Side-chain preferences of an antibody Fv against a CopC domain

An arginine on one strand of the target offers a binder both a positive charge and a long aliphatic stem to lie against. Around it are an exposed isoleucine, a second arginine and an acidic loop. The target is a CopC domain-containing protein from Caulobacterales, and the binder is an antibody Fv. All structures and outcomes described here come from computation, and no affinity has been measured.

Target sequence: MPIKIKTQRTGRAVLMSVGLLCASFAMAQAHTMERAVSIASNAVLQTAPETFTVSYVHPARFGSVQLRTATGETVPIRYQPPANATTTFTIPLPKLAPDSYRLTWRVIAEDGHVMTGNVTFTIARR

Starting Fv: VH: QVQLVQSGAELKKPGSSVKVSCKASGYTFTNSSINWVKQAPGQGLEWIGRISPYNGNTHYNQDFKDKATLTVDKSTNTAYMELSSLRSEDTAVYYCARKSYGNFVDWGQGTLVTVSS VL: DIQMTQSPSTLSASVGDRVTITCKASENIGLFLSWYQQKPGKAPKLLIYGASSLQTGVPSRFSGSGSGTDFTLTISSLQPDDFATYYCGQAQNESLTFGQGTKVEVK

Residues are numbered sequentially along each chain, without an antibody numbering scheme. In the starting model, heavy-chain Tyr101 in CDR-H3 rests against target Ala60, Arg61, Ala85, Ile108, Ala109 and Glu110, and forms a backbone hydrogen bond with Glu110. In CDR-L1, light-chain Leu31 pairs its backbone with target Gly63 and touches Pro81, while light-chain Phe32 covers target Gly63, Arg106, Val107, Ile108 and Val114. Light-chain Tyr49 lies against target Arg61, and light-chain Gln92 hydrogen-bonds to target Arg106.

Predicted binding after heavy-chain N31K+S52R+Y54K+N55D is better than that of the starting design. In CDR-H1, Asn31 only grazes the target's acidic loop, whereas Lys31 settles against Glu110. In CDR-H2, Arg52 comes just within reach of target Asp111, position 54 gives up a faint contact with target His31, and position 55 stays clear of the target. Added positive charge plausibly suits the acidic loop, although no single substitution can be credited. All four are carried forward in the best design so far.

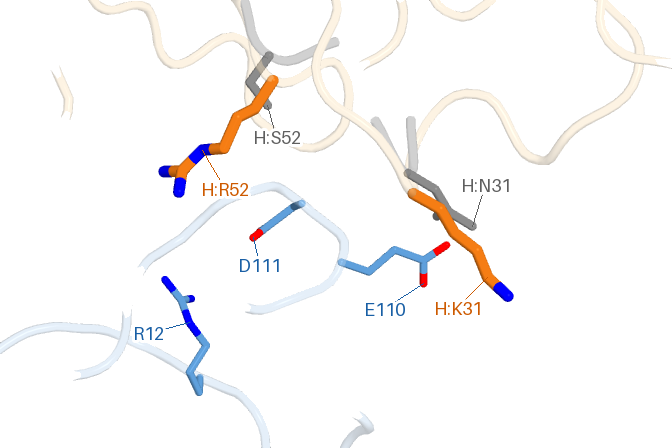
Heavy-chain N31K and S52R with target Glu110 and Asp111, showing old side chains in gray, new ones in orange and target residues in blue. Only one of the repeated predictions is pictured each time, with dashes for its possible hydrogen bonds; only those that persist from model to model count as bonds in the text.

With light-chain Q92W, in CDR-L3, the Fv is predicted to grip the target worse. Tryptophan lies against target Ser64 and Arg106, and a backbone hydrogen bond to Arg106 replaces the one made by glutamine. Light-chain Phe32 also loses target Val114. The larger ring may disturb its neighbour more than it helps in this setting, and Gln92 stays.

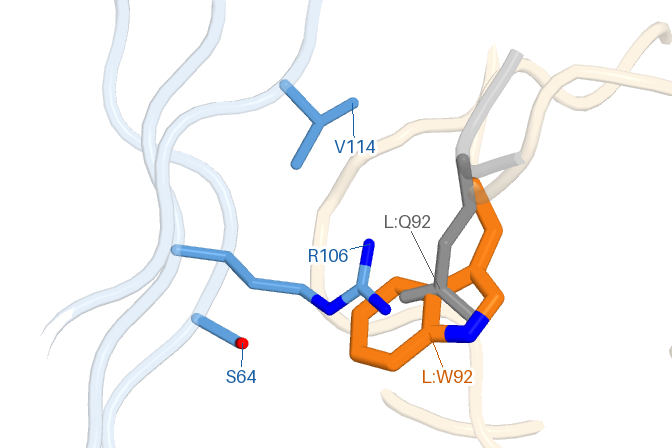
Light-chain Q92W with target Ser64, Arg106 and Val114.

After heavy-chain S100Y+Y101I+G102P and light-chain F32Y, the modelled binder holds the target far more loosely than the best design so far does. The variant cannot be placed reliably, so its contacts are unknown. It alters both central aromatic residues and puts a rigid proline where heavy-chain Gly102 skirts target Ile108 and Gly112. Any of these changes could spoil the fit, and none is kept.

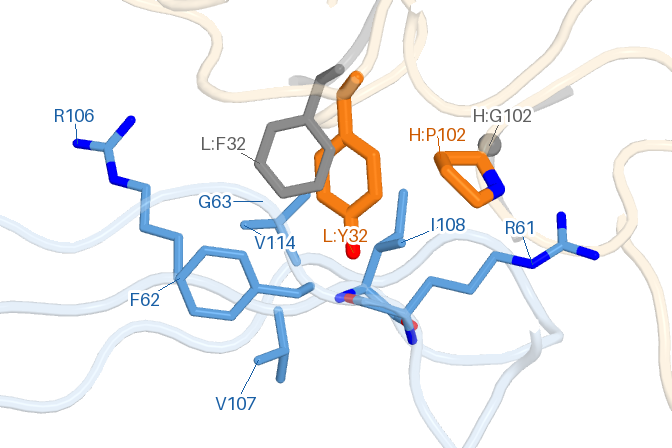
Light-chain F32Y and heavy-chain G102P, laid onto the earlier design's pose, with target Arg61, Gly63, Arg106, Ile108 and Val114.

Once heavy-chain S33N is made, the binder is expected to grip about as tightly as the best design so far. Serine hardly reaches target Asp111, whereas asparagine hydrogen-bonds to its backbone. Heavy-chain Lys31 meanwhile slips off target Glu110, so the gain and loss may cancel. Ser33 is retained.

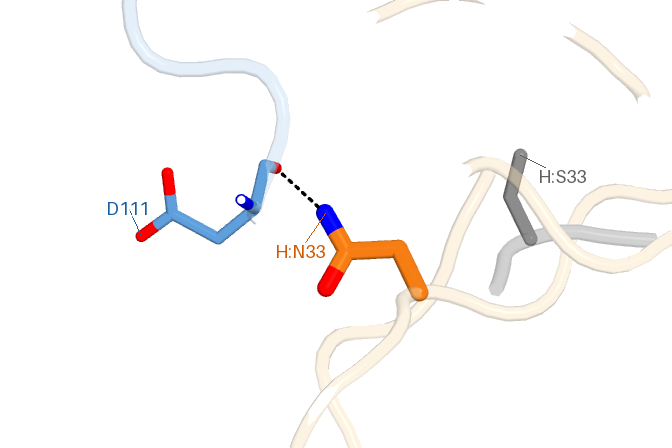
Heavy-chain S33N with target Asp111.

Computed binding after light-chain A91E is on par with that of the best design so far. This CDR-L3 alanine only brushes target Ile108 and Val114, and glutamate instead forms a salt bridge with target Arg61. Heavy-chain Tyr101 gains a backbone hydrogen bond to Arg61 but loses its packing on Ile108. The polar gains may only repay the lost hydrophobic contact and the cost of stripping water from a charge. The substitution is not adopted.

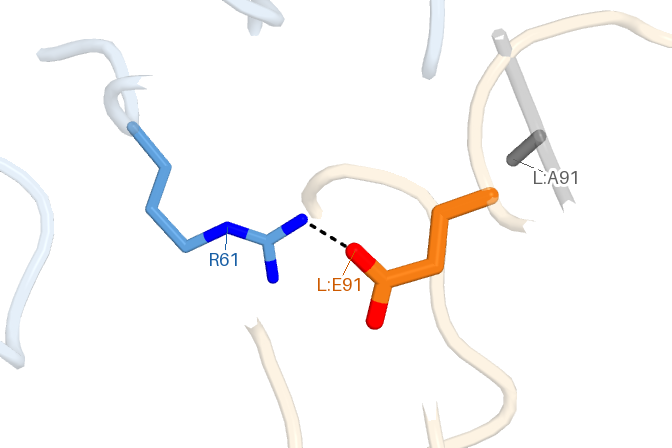
Light-chain A91E with target Arg61.

With heavy-chain N103G, the Fv grips the target worse in the prediction. The asparagine's faint contact with target Arg61 disappears. Heavy-chain Lys99 now meets target Gly112, but light-chain Leu31 and Phe32 lose packing on target Gly63 and Val107, respectively. Glycine may loosen CDR-H3 enough to shift the neighbouring light chain, and Asn103 stays.

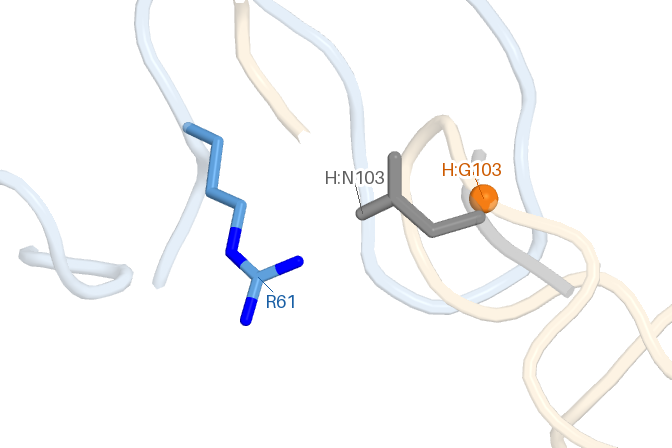
Heavy-chain N103G with target Arg61.

After heavy-chain K99G+Y101F and light-chain Q92W, the binder is predicted to hold on more tightly than the best design so far. Phe101 reproduces the tyrosine's contacts, suggesting that the hydroxyl is dispensable. Lys99 grazed target Glu110, Asp111 and Gly112, and glycine grazes only Glu110. Heavy-chain Arg52 now rests on target Asp111 and His113, perhaps using the space freed, while heavy-chain Lys31 loses its packing on Glu110.

Light-chain Trp92 again lies on target Ser64 and Arg106, and light-chain Phe32 again loses Val114. Because Q92W alone is unfavourable, the improvement appears to need one or both heavy-chain substitutions, and the tryptophan's own contribution here is unresolved. All three are carried forward.

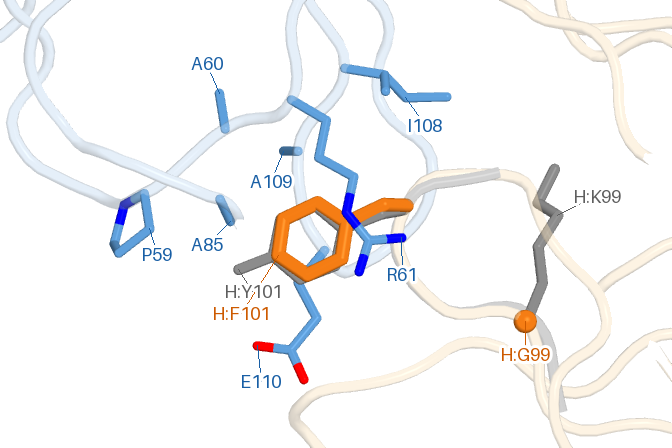
Heavy-chain Y101F and K99G with target Ala60, Arg61, Ala85, Ile108, Ala109 and Glu110.

Once heavy-chain S33N is made on this new background, the modelled grip is about as tight as that of the best design so far. Asparagine again turns a marginal contact with target Asp111 into a hydrogen bond to its backbone, but this time heavy-chain Arg52 leaves target His113. On both backgrounds the bond seems to come at a neighbour's expense, and serine remains.

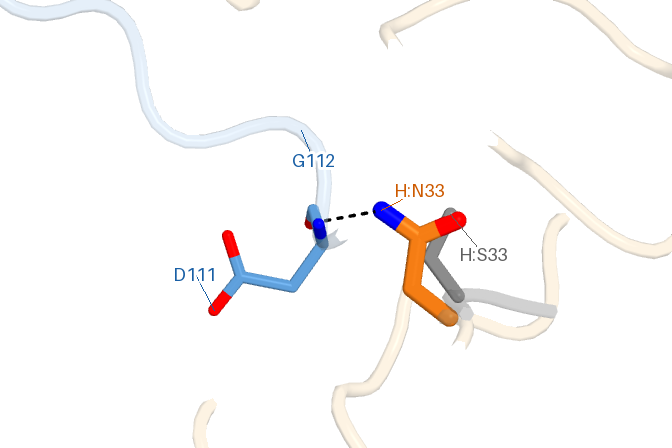
Heavy-chain S33N with target Asp111 and Gly112.

Predicted binding after light-chain A91Y is better than that of the best design so far. Tyrosine packs against target Ile108, which alanine scarcely reaches, although light-chain Leu31 loses its packing on target Gly63. Given the neutral result with glutamate, this position seems to gain more from covering the exposed isoleucine than from pairing charges. Tyr91 is carried forward.

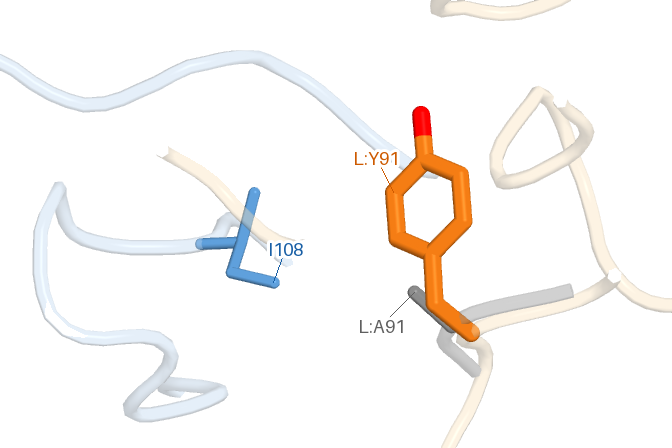
Light-chain A91Y with target Ile108.

With light-chain Y49E, the Fv is expected to grip the target about the same. Like the tyrosine at this framework position, glutamate lies against target Arg61, and it adds a salt bridge. The bridge may merely compensate for desolvation and the missing ring. Tyr49 stays.

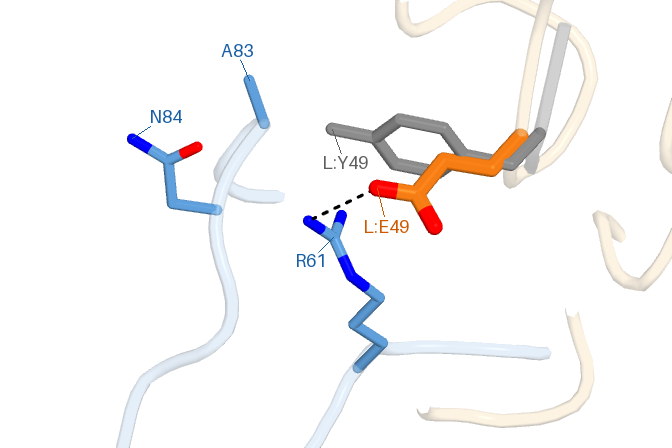
Light-chain Y49E with target Arg61, Ala83 and Asn84.

After heavy-chain K31T+S100N and light-chain W92R, the binder is computed to hold on far more loosely than the best design so far. No dependable binding geometry emerges. Beforehand, both heavy-chain residues sit at the fringe of the interface near target Glu110, while Trp92 lies on target Arg106. An arginine facing that arginine could be repelled, but the cause is not isolated, and the variant is set aside.

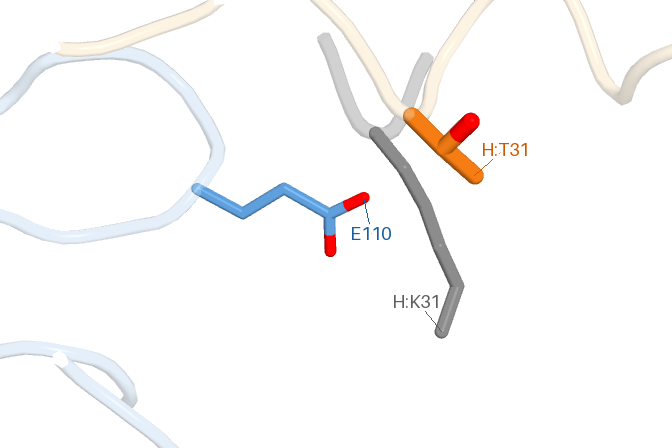
Heavy-chain K31T, laid onto the earlier design's pose, with target Glu110.

Once heavy-chain S32I+S33T+G102R is made, the predicted grip is far looser than that of the best design so far. The model again gives no trustworthy arrangement of the complex. The two serines border the target's acidic loop, and Gly102 lies close to target Ile108 and Gly112. Larger side chains may crowd these places, though there are no contacts to confirm it. The small residues are retained.

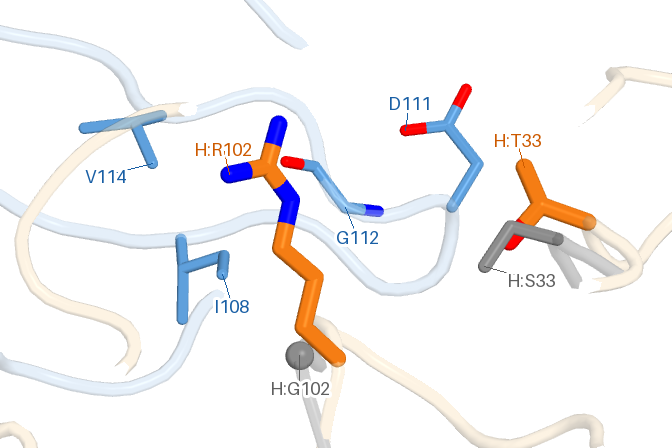
Heavy-chain G102R and S33T, laid onto the earlier design's pose, with target Ile108, Asp111, Gly112 and Val114.

Modelled binding after heavy-chain K31Y+S33D+F101Y and light-chain G30D is far worse than that of the best design so far. Heavy-chain Tyr31 remains peripheral and Tyr101 keeps the phenylalanine's contacts, but Asp33 presses against target Asp111, bringing like charges together, and Arg52 loses target His113. Light-chain Asp30 hydrogen-bonds to target Ser64, which glycine only skims, and light-chain Tyr49 gains a hydrogen bond to target Asn84. Light-chain Leu31, however, loses both its backbone bond to target Gly63 and its contact with Pro81. Repulsion and the broken backbone pairing probably outweigh the new bonds, and nothing is kept.

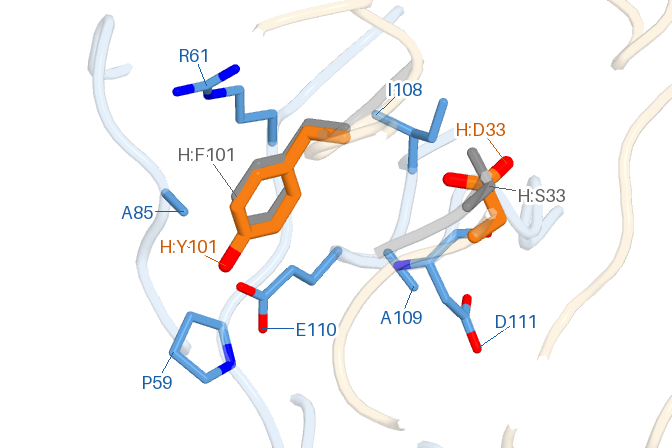
Heavy-chain F101Y and S33D with target Arg61, Ala85, Ile108, Glu110 and Asp111.

With heavy-chain S32G+S100F+G102R and light-chain F32D, the Fv is predicted to grip far worse. Heavy-chain Gly32 stays marginal, while Phe100 packs against target Arg61 and Glu110 more fully than serine does. Heavy-chain Arg102 reaches target Ile108 and hydrogen-bonds to the Gly112 backbone, but brings its charge close to target Arg106. Light-chain Asp32 hardly touches the surface that phenylalanine covered, and light-chain Leu31 again loses its backbone bond to target Gly63. New contacts elsewhere, including hydrogen bonds from heavy-chain Asn103 to target Arg61 and from light-chain Tyr49 to target Ala83, apparently cannot compensate. The variant is discarded.

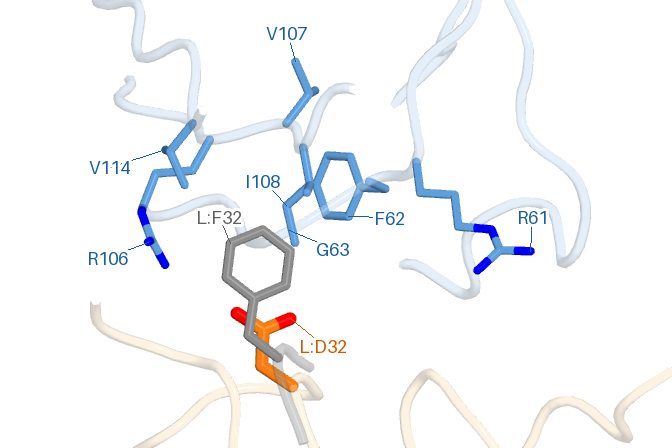
Light-chain F32D with target Arg61, Gly63, Arg106, Val107, Ile108 and Val114.

The best design overall carries heavy-chain N31K+S52R+Y54K+N55D+K99G+Y101F and light-chain A91Y+Q92W. Its interface is modelled with confidence, and it is predicted to bind far better than the starting Fv.

Final Fv: VH: QVQLVQSGAELKKPGSSVKVSCKASGYTFTKSSINWVKQAPGQGLEWIGRIRPKDGNTHYNQDFKDKATLTVDKSTNTAYMELSSLRSEDTAVYYCARGSFGNFVDWGQGTLVTVSS VL: DIQMTQSPSTLSASVGDRVTITCKASENIGLFLSWYQQKPGKAPKLLIYGASSLQTGVPSRFSGSGSGTDFTLTISSLQPDDFATYYCGQYWNESLTFGQGTKVEVK

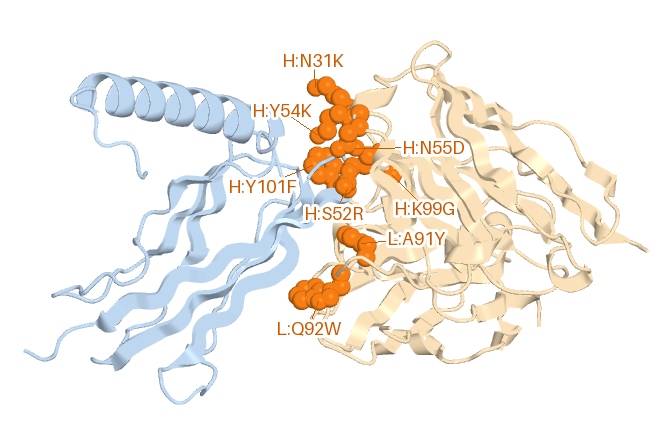
The whole final complex, with the target in pale blue, the binder in pale orange and side chains that differ from the start as orange spheres.

The predictions favor aromatic cover around target Ile108, supplied by heavy-chain Phe101 and light-chain Phe32 and Tyr91. They also favor keeping the backbone hydrogen bonds from heavy-chain residue 101 to target Glu110 and from light-chain Leu31 to target Gly63. At the edges, the favored design sets heavy-chain Arg52 against target Asp111 and His113, and light-chain Trp92 against target Ser64 and Arg106, though both enter only alongside other substitutions. Heavy-chain Asn103 is preferred to glycine, and salt bridges to target Arg61 bring no clear predicted gain.

The changes to avoid are inferred from combined substitutions and are therefore less certain. The predictions disfavor variants that enlarge heavy-chain Ser100 or Gly102, replace light-chain Phe32, or place an acid beside target Asp111 or a positive charge beside target Arg106.